Scientist: The surface this nanobody covers on an aldolase from Alphaproteobacteria is mostly helical, mixing charged side chains with hydrophobic patches.

The target sequence is: MNGSYADTMREREKSHEAKYKLEEELRFKAEARRNKLLGIWAAERMGMTGAETAAYAKEVVIVDLNESGVGDVVGKVFRDFEKRGVKLTANDIRVELDRLYPIAFKQISTEYPEALDKDHERVGD

The starting binder is: EVQLVESGGGLVQPGGSLRLSCAASRLTFSDDDMYWVRQAPGKGLEWVSEIDPEGSTTKYPDSVKGRFTISRDNAKNTLYLQMNSLRPEDTAVYYCVALRPFDEDPSSKDDLAYRGQGTLVTVSS

Modelled complex:
């Protein structure tokens, strides 16, 4: 029991650490993609195009990198909508943000099949 | 695969200095905006510095401005953070982040975000 149990516990810890790192990487990438998509959606509502849209989407992605200030992505977009006269609410933005996550996650999973094809895959299809 | 590997963390006394490095592989480093972010124990992420692909524009929050200097060596695919006048509140895991150029095309793979595993900086007497 002693050595076998301890070896089993170490194996579970290593598997959990590997799964956690994979899930963290995929989540980081999916959240960045989701925020890009939200930024494009928001820029269109504010009448932006081309390089202006890309720059705004980048600003939205960066918000998640800073939780000590205004790290709320919905809050940033809402304040920008208010400044530009867009009449969508914070709840409208949150609904769109939530809609975009599974879309973003599917895009990332399709782009990184190698990261998803081993025992560490827990996302499905 | 793309990898970002941070190094240079350690234990330092208040008022001391450290230089962090982030080695990048298998990405076109010179095209990416680069960031340092940190996560103190029990807190969320905090953006610490930003540098453009050419290294000509740098940005800092007030909490570190004047004490930290971001730089990059595109020939060596390496990002640096020089940290001077360190304080106990600078204690955190420091991550480098790469954000590829964004455009308005939702299917573009060039907009992928990358983050390293982090390096621990402890500022204590």

Colleague: All structures and binding outcomes here come from computation, not experiment. Numbering runs sequentially along each chain, without an antibody scheme.

Scientist: Binder Ser108, in CDR3, hydrogen-bonds through its backbone to target Arg33. Is binding lower or higher after S108W?

Colleague: Lower, by prediction. No reliable pose emerges, so I can only suggest that tryptophan is too bulky here.

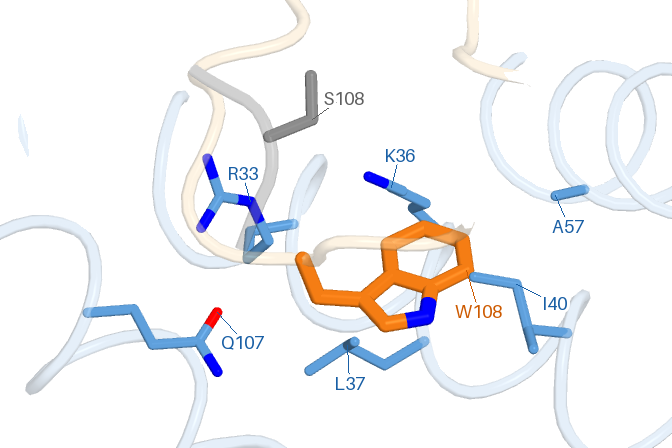
S108W overlaid on the parent pose near target Arg33 and Lys36, with the old side chain gray, the new one orange and target residues blue. Throughout, dashed lines are the polar contacts of just the one model drawn; a bond that most other predictions lack is treated as absent in the text.

Scientist: Binder Asp103, also in CDR3, grazes target Lys36 and Ala54. D103Y: keep or toss?

Colleague: Toss; predicted binding worsens. The binder cannot be placed with confidence, and a large ring may fit this edge poorly.

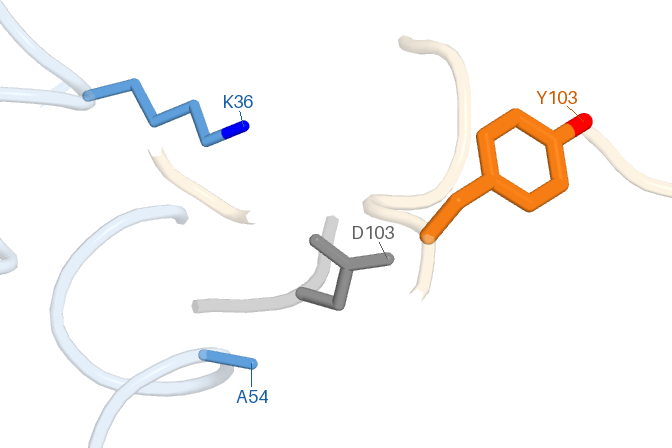
D103Y overlaid on the parent pose beside target Lys36 and Ala54.

Scientist: Could you tell me whether D103E, at that same light contact, improves affinity?

Colleague: No, computed affinity drops, again with an uncertain pose. The charge is unchanged, so the extra length may be responsible.

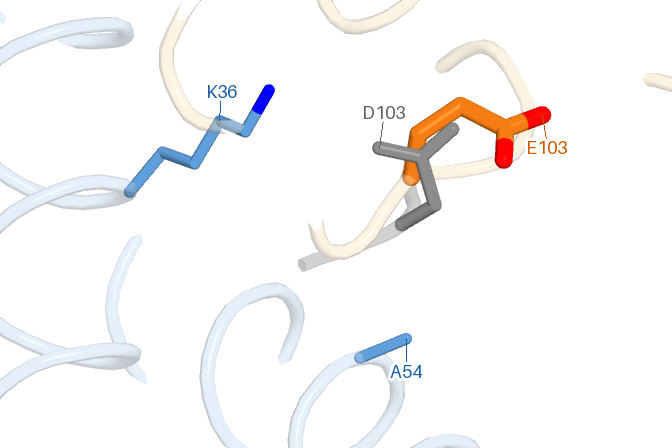
D103E beside target Lys36 and Ala54.

Scientist: Next come D33P, A113V and Y114N together. In CDR1, binder Asp33 salt-bridges target Lys58. Binder Ala113 meets target Phe28 and bonds through its backbone to Lys29, while binder Tyr114 brushes both and target Tyr112. Does the binder become less sticky?

Colleague: Yes, it is expected to, and it has no dependable pose. Proline cannot form that salt bridge, but any of the three replacements could contribute.

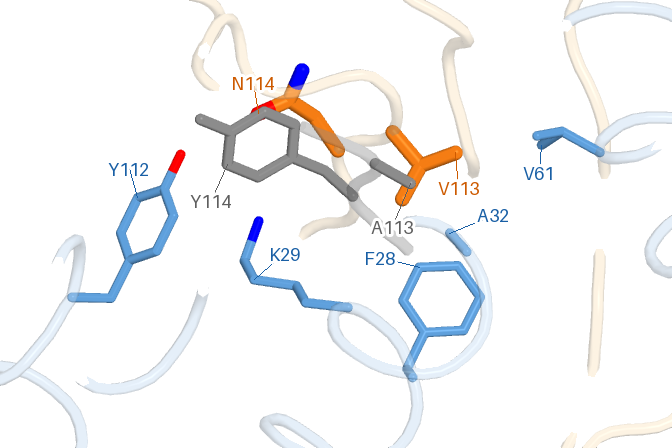
A113V and Y114N near target Phe28, Lys29 and Tyr112.

Scientist: In CDR3, binder Lys109 rests against target Glu111. Does K109S do anything to binding?

Colleague: Yes, it weakens predicted binding and leaves the placement unclear. Losing a positive charge beside glutamate may matter. The starting binder remains the parent sequence.

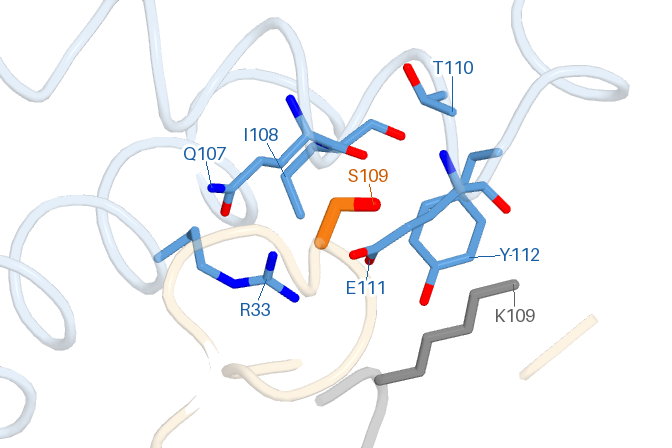
K109S overlaid on the parent pose near target Arg33 and Glu111.

Scientist: Binder Asp103 skims target Lys36 and Ala54, and binder Leu112, further along CDR3, skims target Arg33, Ile108 and Glu111. Is binding lower or higher after D103S with L112Q?

Colleague: Higher in the model, so this becomes the parent sequence. Binder Gln112 hydrogen-bonds to target Glu111 and lies against target Tyr112. Binder Ser103 only grazes target Ala54, but neighbouring Glu104 gains a hydrogen bond to the target's Gly50 backbone. The added bonds probably help, though neither replacement is isolated.

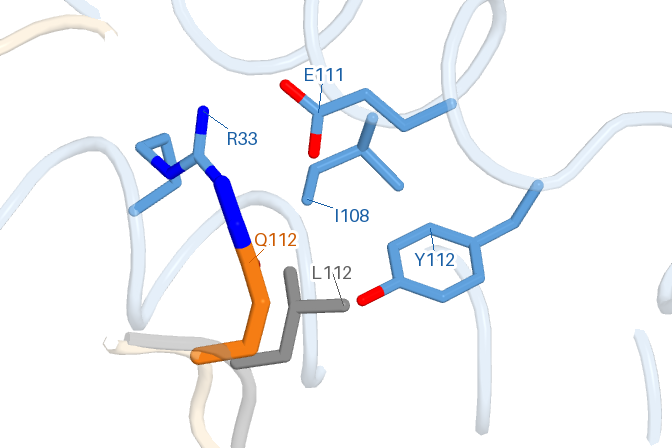
L112Q among target Arg33, Ile108, Glu111 and Tyr112.

Scientist: Binder Asp111, in CDR3, forms a salt bridge with target Lys36. D111L: keep or toss?

Colleague: Toss; predicted binding worsens sharply. The binder adopts a different pose, with its Leu111 against target Lys58. The lost charge may have helped orient the loop.

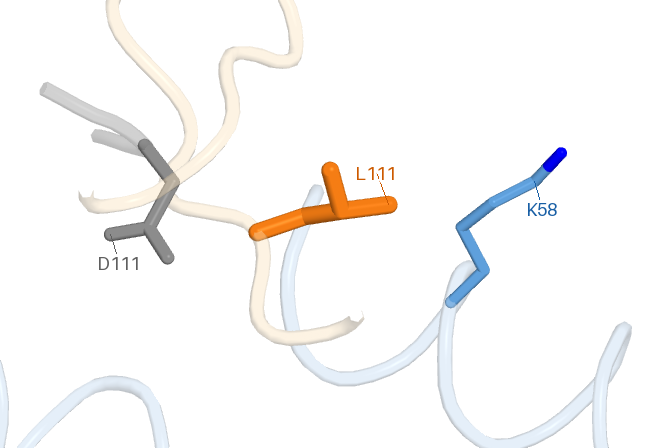
D111L near target Lys58, with the parent binder overlaid on the variant's pose.

Scientist: This round combines F102I, P106G and Q112E in CDR3. Binder Phe102 covers target Lys36, Ala54, Ala57, Lys58 and Val61. Binder Pro106 touches target Ile40 and bonds through its backbone to Lys36, while binder Gln112 engages target Glu111 and Tyr112. Does affinity improve?

Colleague: Yes, predicted affinity improves, and all three enter the parent sequence. Binder Glu112 salt-bridges target Arg33 and Lys36, binder Ile102 retains the old contacts except Val61, and binder Gly106 keeps the backbone bond. An acid between two basic residues is a plausible reason, though this round cannot apportion credit.

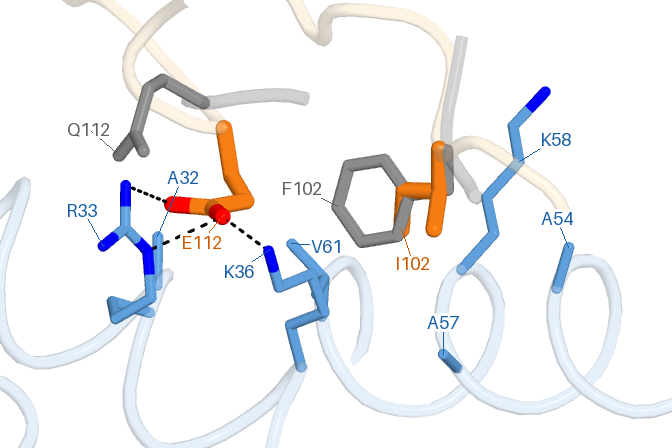
F102I and Q112E with target Arg33, Lys36, Ala54, Ala57 and Lys58.

Scientist: Binder Val97, at the base of CDR3, contacts target Phe28 and Leu65, and binder Glu112 holds those two salt bridges. With V97A and E112Q, does the binder become less sticky?

Colleague: Yes, much less, by prediction. Binder Ala97 scarcely reaches target Phe28, binder Gln112 turns to target Tyr112, and binder Asp111 loses a salt bridge with target Lys29. Both packing and charge pairing seem to suffer.

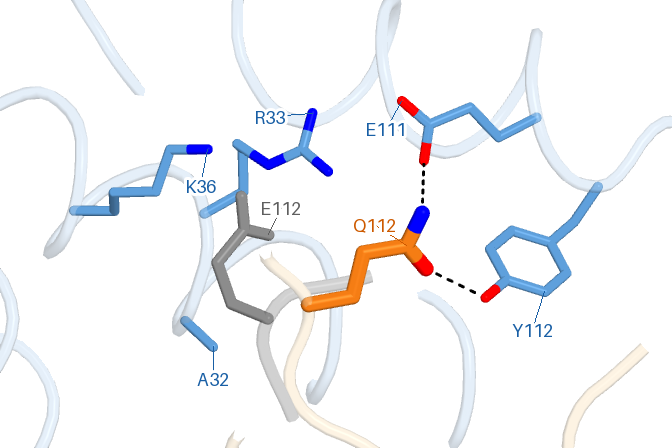
E112Q among target Arg33, Lys36 and Tyr112.

Scientist: Binder Tyr35, in CDR1, leans on target Leu65, while binder Glu112 pairs with target Arg33 and Lys36. Does Y35F with E112W do anything to binding?

Colleague: Yes, it greatly weakens modelled binding. Binder Phe35 touches target Ile62 and Leu65, and binder Trp112 spreads over target Ala32, Arg33, Lys36 and Val61. The extra packing apparently cannot repay the lost salt bridges, although removing the tyrosine hydroxyl may also count.

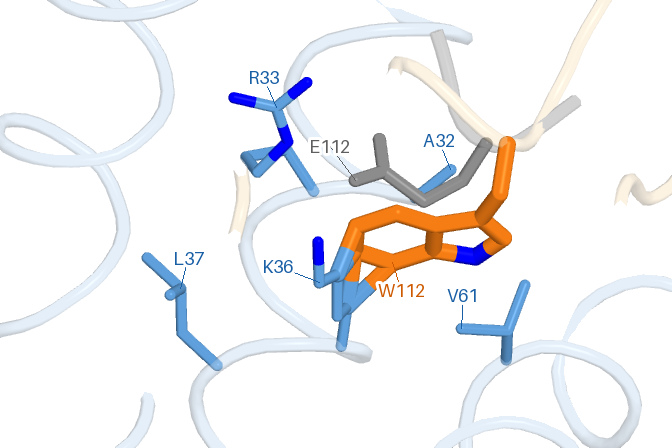
E112W against target Ala32, Arg33, Lys36 and Val61.

Scientist: Binder Asp33 pairs with target Lys58, and binder Leu99, in CDR3, touches target Lys58 and Val61. Is binding lower or higher after D33Y with L99Y?

Colleague: Far lower, as computed, with no trustworthy pose. Two rings may crowd that lysine while depriving it of its acidic partner.

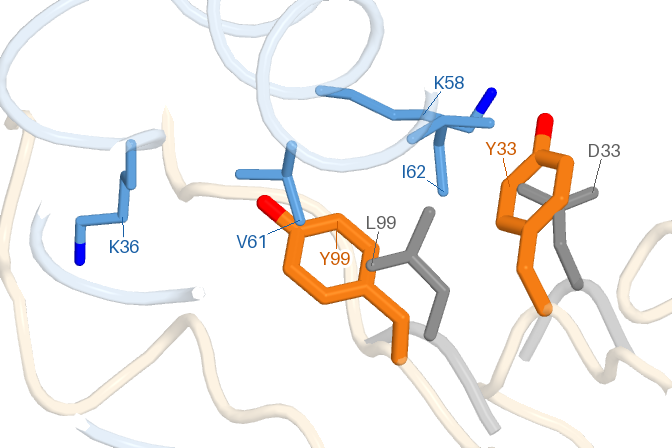
D33Y and L99Y near target Lys58, Val61 and Ile62.

Scientist: E112I alone replaces the binder glutamate bridging target Arg33 and Lys36. Keep or toss?

Colleague: Toss; expected binding falls steeply. Binder Ile112 contacts target Lys36 and Val61 but forms no salt bridges. Alongside the glutamine and tryptophan variants, this suggests that negative charge is what matters here.

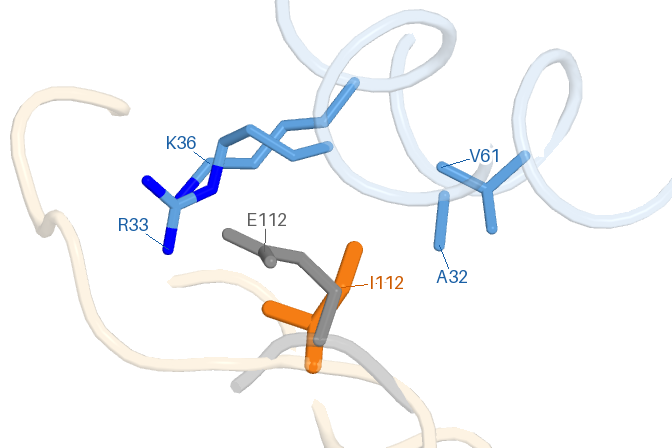
E112I near target Arg33, Lys36 and Val61.

Scientist: Could you tell me whether V97A alone, shortening the binder valine against target Phe28 and Leu65, improves affinity?

Colleague: No, predicted affinity drops a long way. Binder Ala97 makes no consistent target contact, so it is probably too short for this hydrophobic patch.

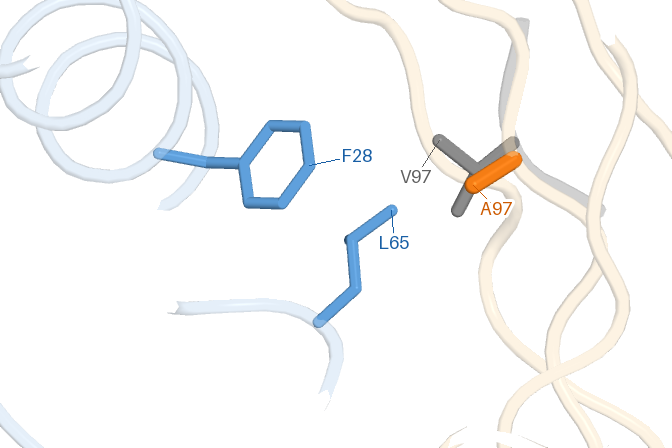
V97A beside target Phe28 and Leu65.

Scientist: Binder Ile102 sits against target Lys36, Ala54, Ala57 and Lys58. With I102Y, does the binder become less sticky?

Colleague: Yes, far less in the model. The tyrosine trades target Lys58 for Ile40, and binder Ser108 loses a hydrogen bond to target Lys36. Phenylalanine fits here in earlier parent sequences, so the hydroxyl, or a ring in this altered loop, may be the trouble.

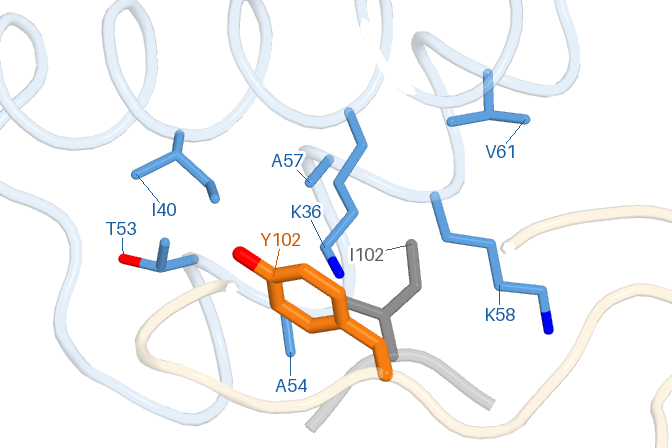
I102Y among target Lys36, Ile40, Ala54, Ala57 and Lys58.

Scientist: Binder Ala113, in CDR3, currently touches target Phe28. Does A113L do anything to binding?

Colleague: Yes, it strengthens predicted binding and joins the parent sequence. Binder Leu113 reaches target Phe28, Ala32 and Val61, with a backbone hydrogen bond to Lys29. It probably fills this hydrophobic space better, even though binder Val97 and Leu99 give up target Phe28 and Val61, respectively. The earlier valine here comes with two other replacements, so it says little about size.

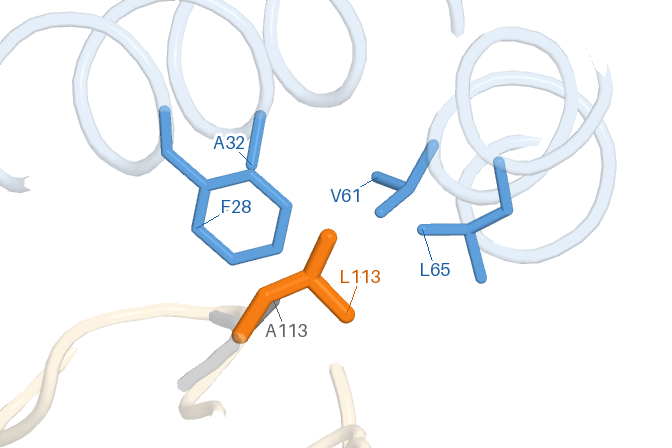
A113L among target Phe28, Ala32, Val61 and Leu65.

Scientist: Which design ranks best overall?

Colleague: The one carrying F102I, D103S, P106G, L112E and A113L, which is predicted to bind far better than the start.

Its sequence is: EVQLVESGGGLVQPGGSLRLSCAASRLTFSDDDMYWVRQAPGKGLEWVSEIDPEGSTTKYPDSVKGRFTISRDNAKNTLYLQMNSLRPEDTAVYYCVALRPISEDGSSKDDELYRGQGTLVTVSS

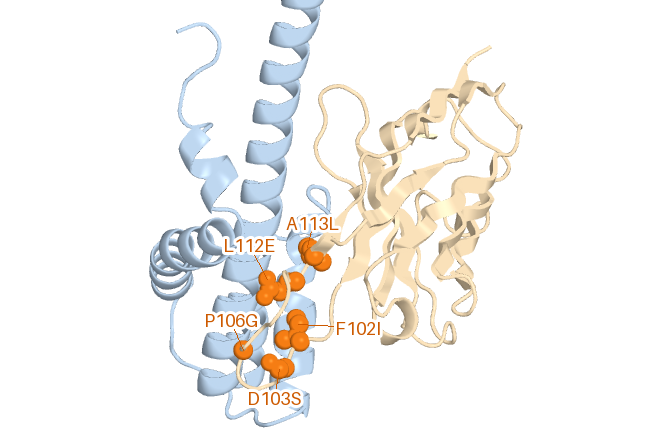
The whole final complex, with the target pale blue, the binder pale orange and side chains that differ from the start as orange spheres.

Scientist: So what does this target want from a binder?

Colleague: The predictions favor acids facing its basic residues. Binder Glu112 pairs with target Arg33 and Lys36, binder Asp111 with target Lys29, and binder Asp33 with target Lys58, though Asp33 is never replaced alone.

They also favor aliphatic side chains with enough reach: binder Val97 on target Leu65, binder Ile102 over target Ala54 and Ala57, and binder Leu113 among target Phe28, Ala32 and Val61. In the binder's framework, Leu45 and Trp47 add backbone hydrogen bonds to target Glu67 and Leu65, respectively.

On the binder, they argue against removing the charge at 109, 111 or 112, shrinking Val97, lengthening the side chain at 103, or placing tyrosine at 102 or tryptophan at 108.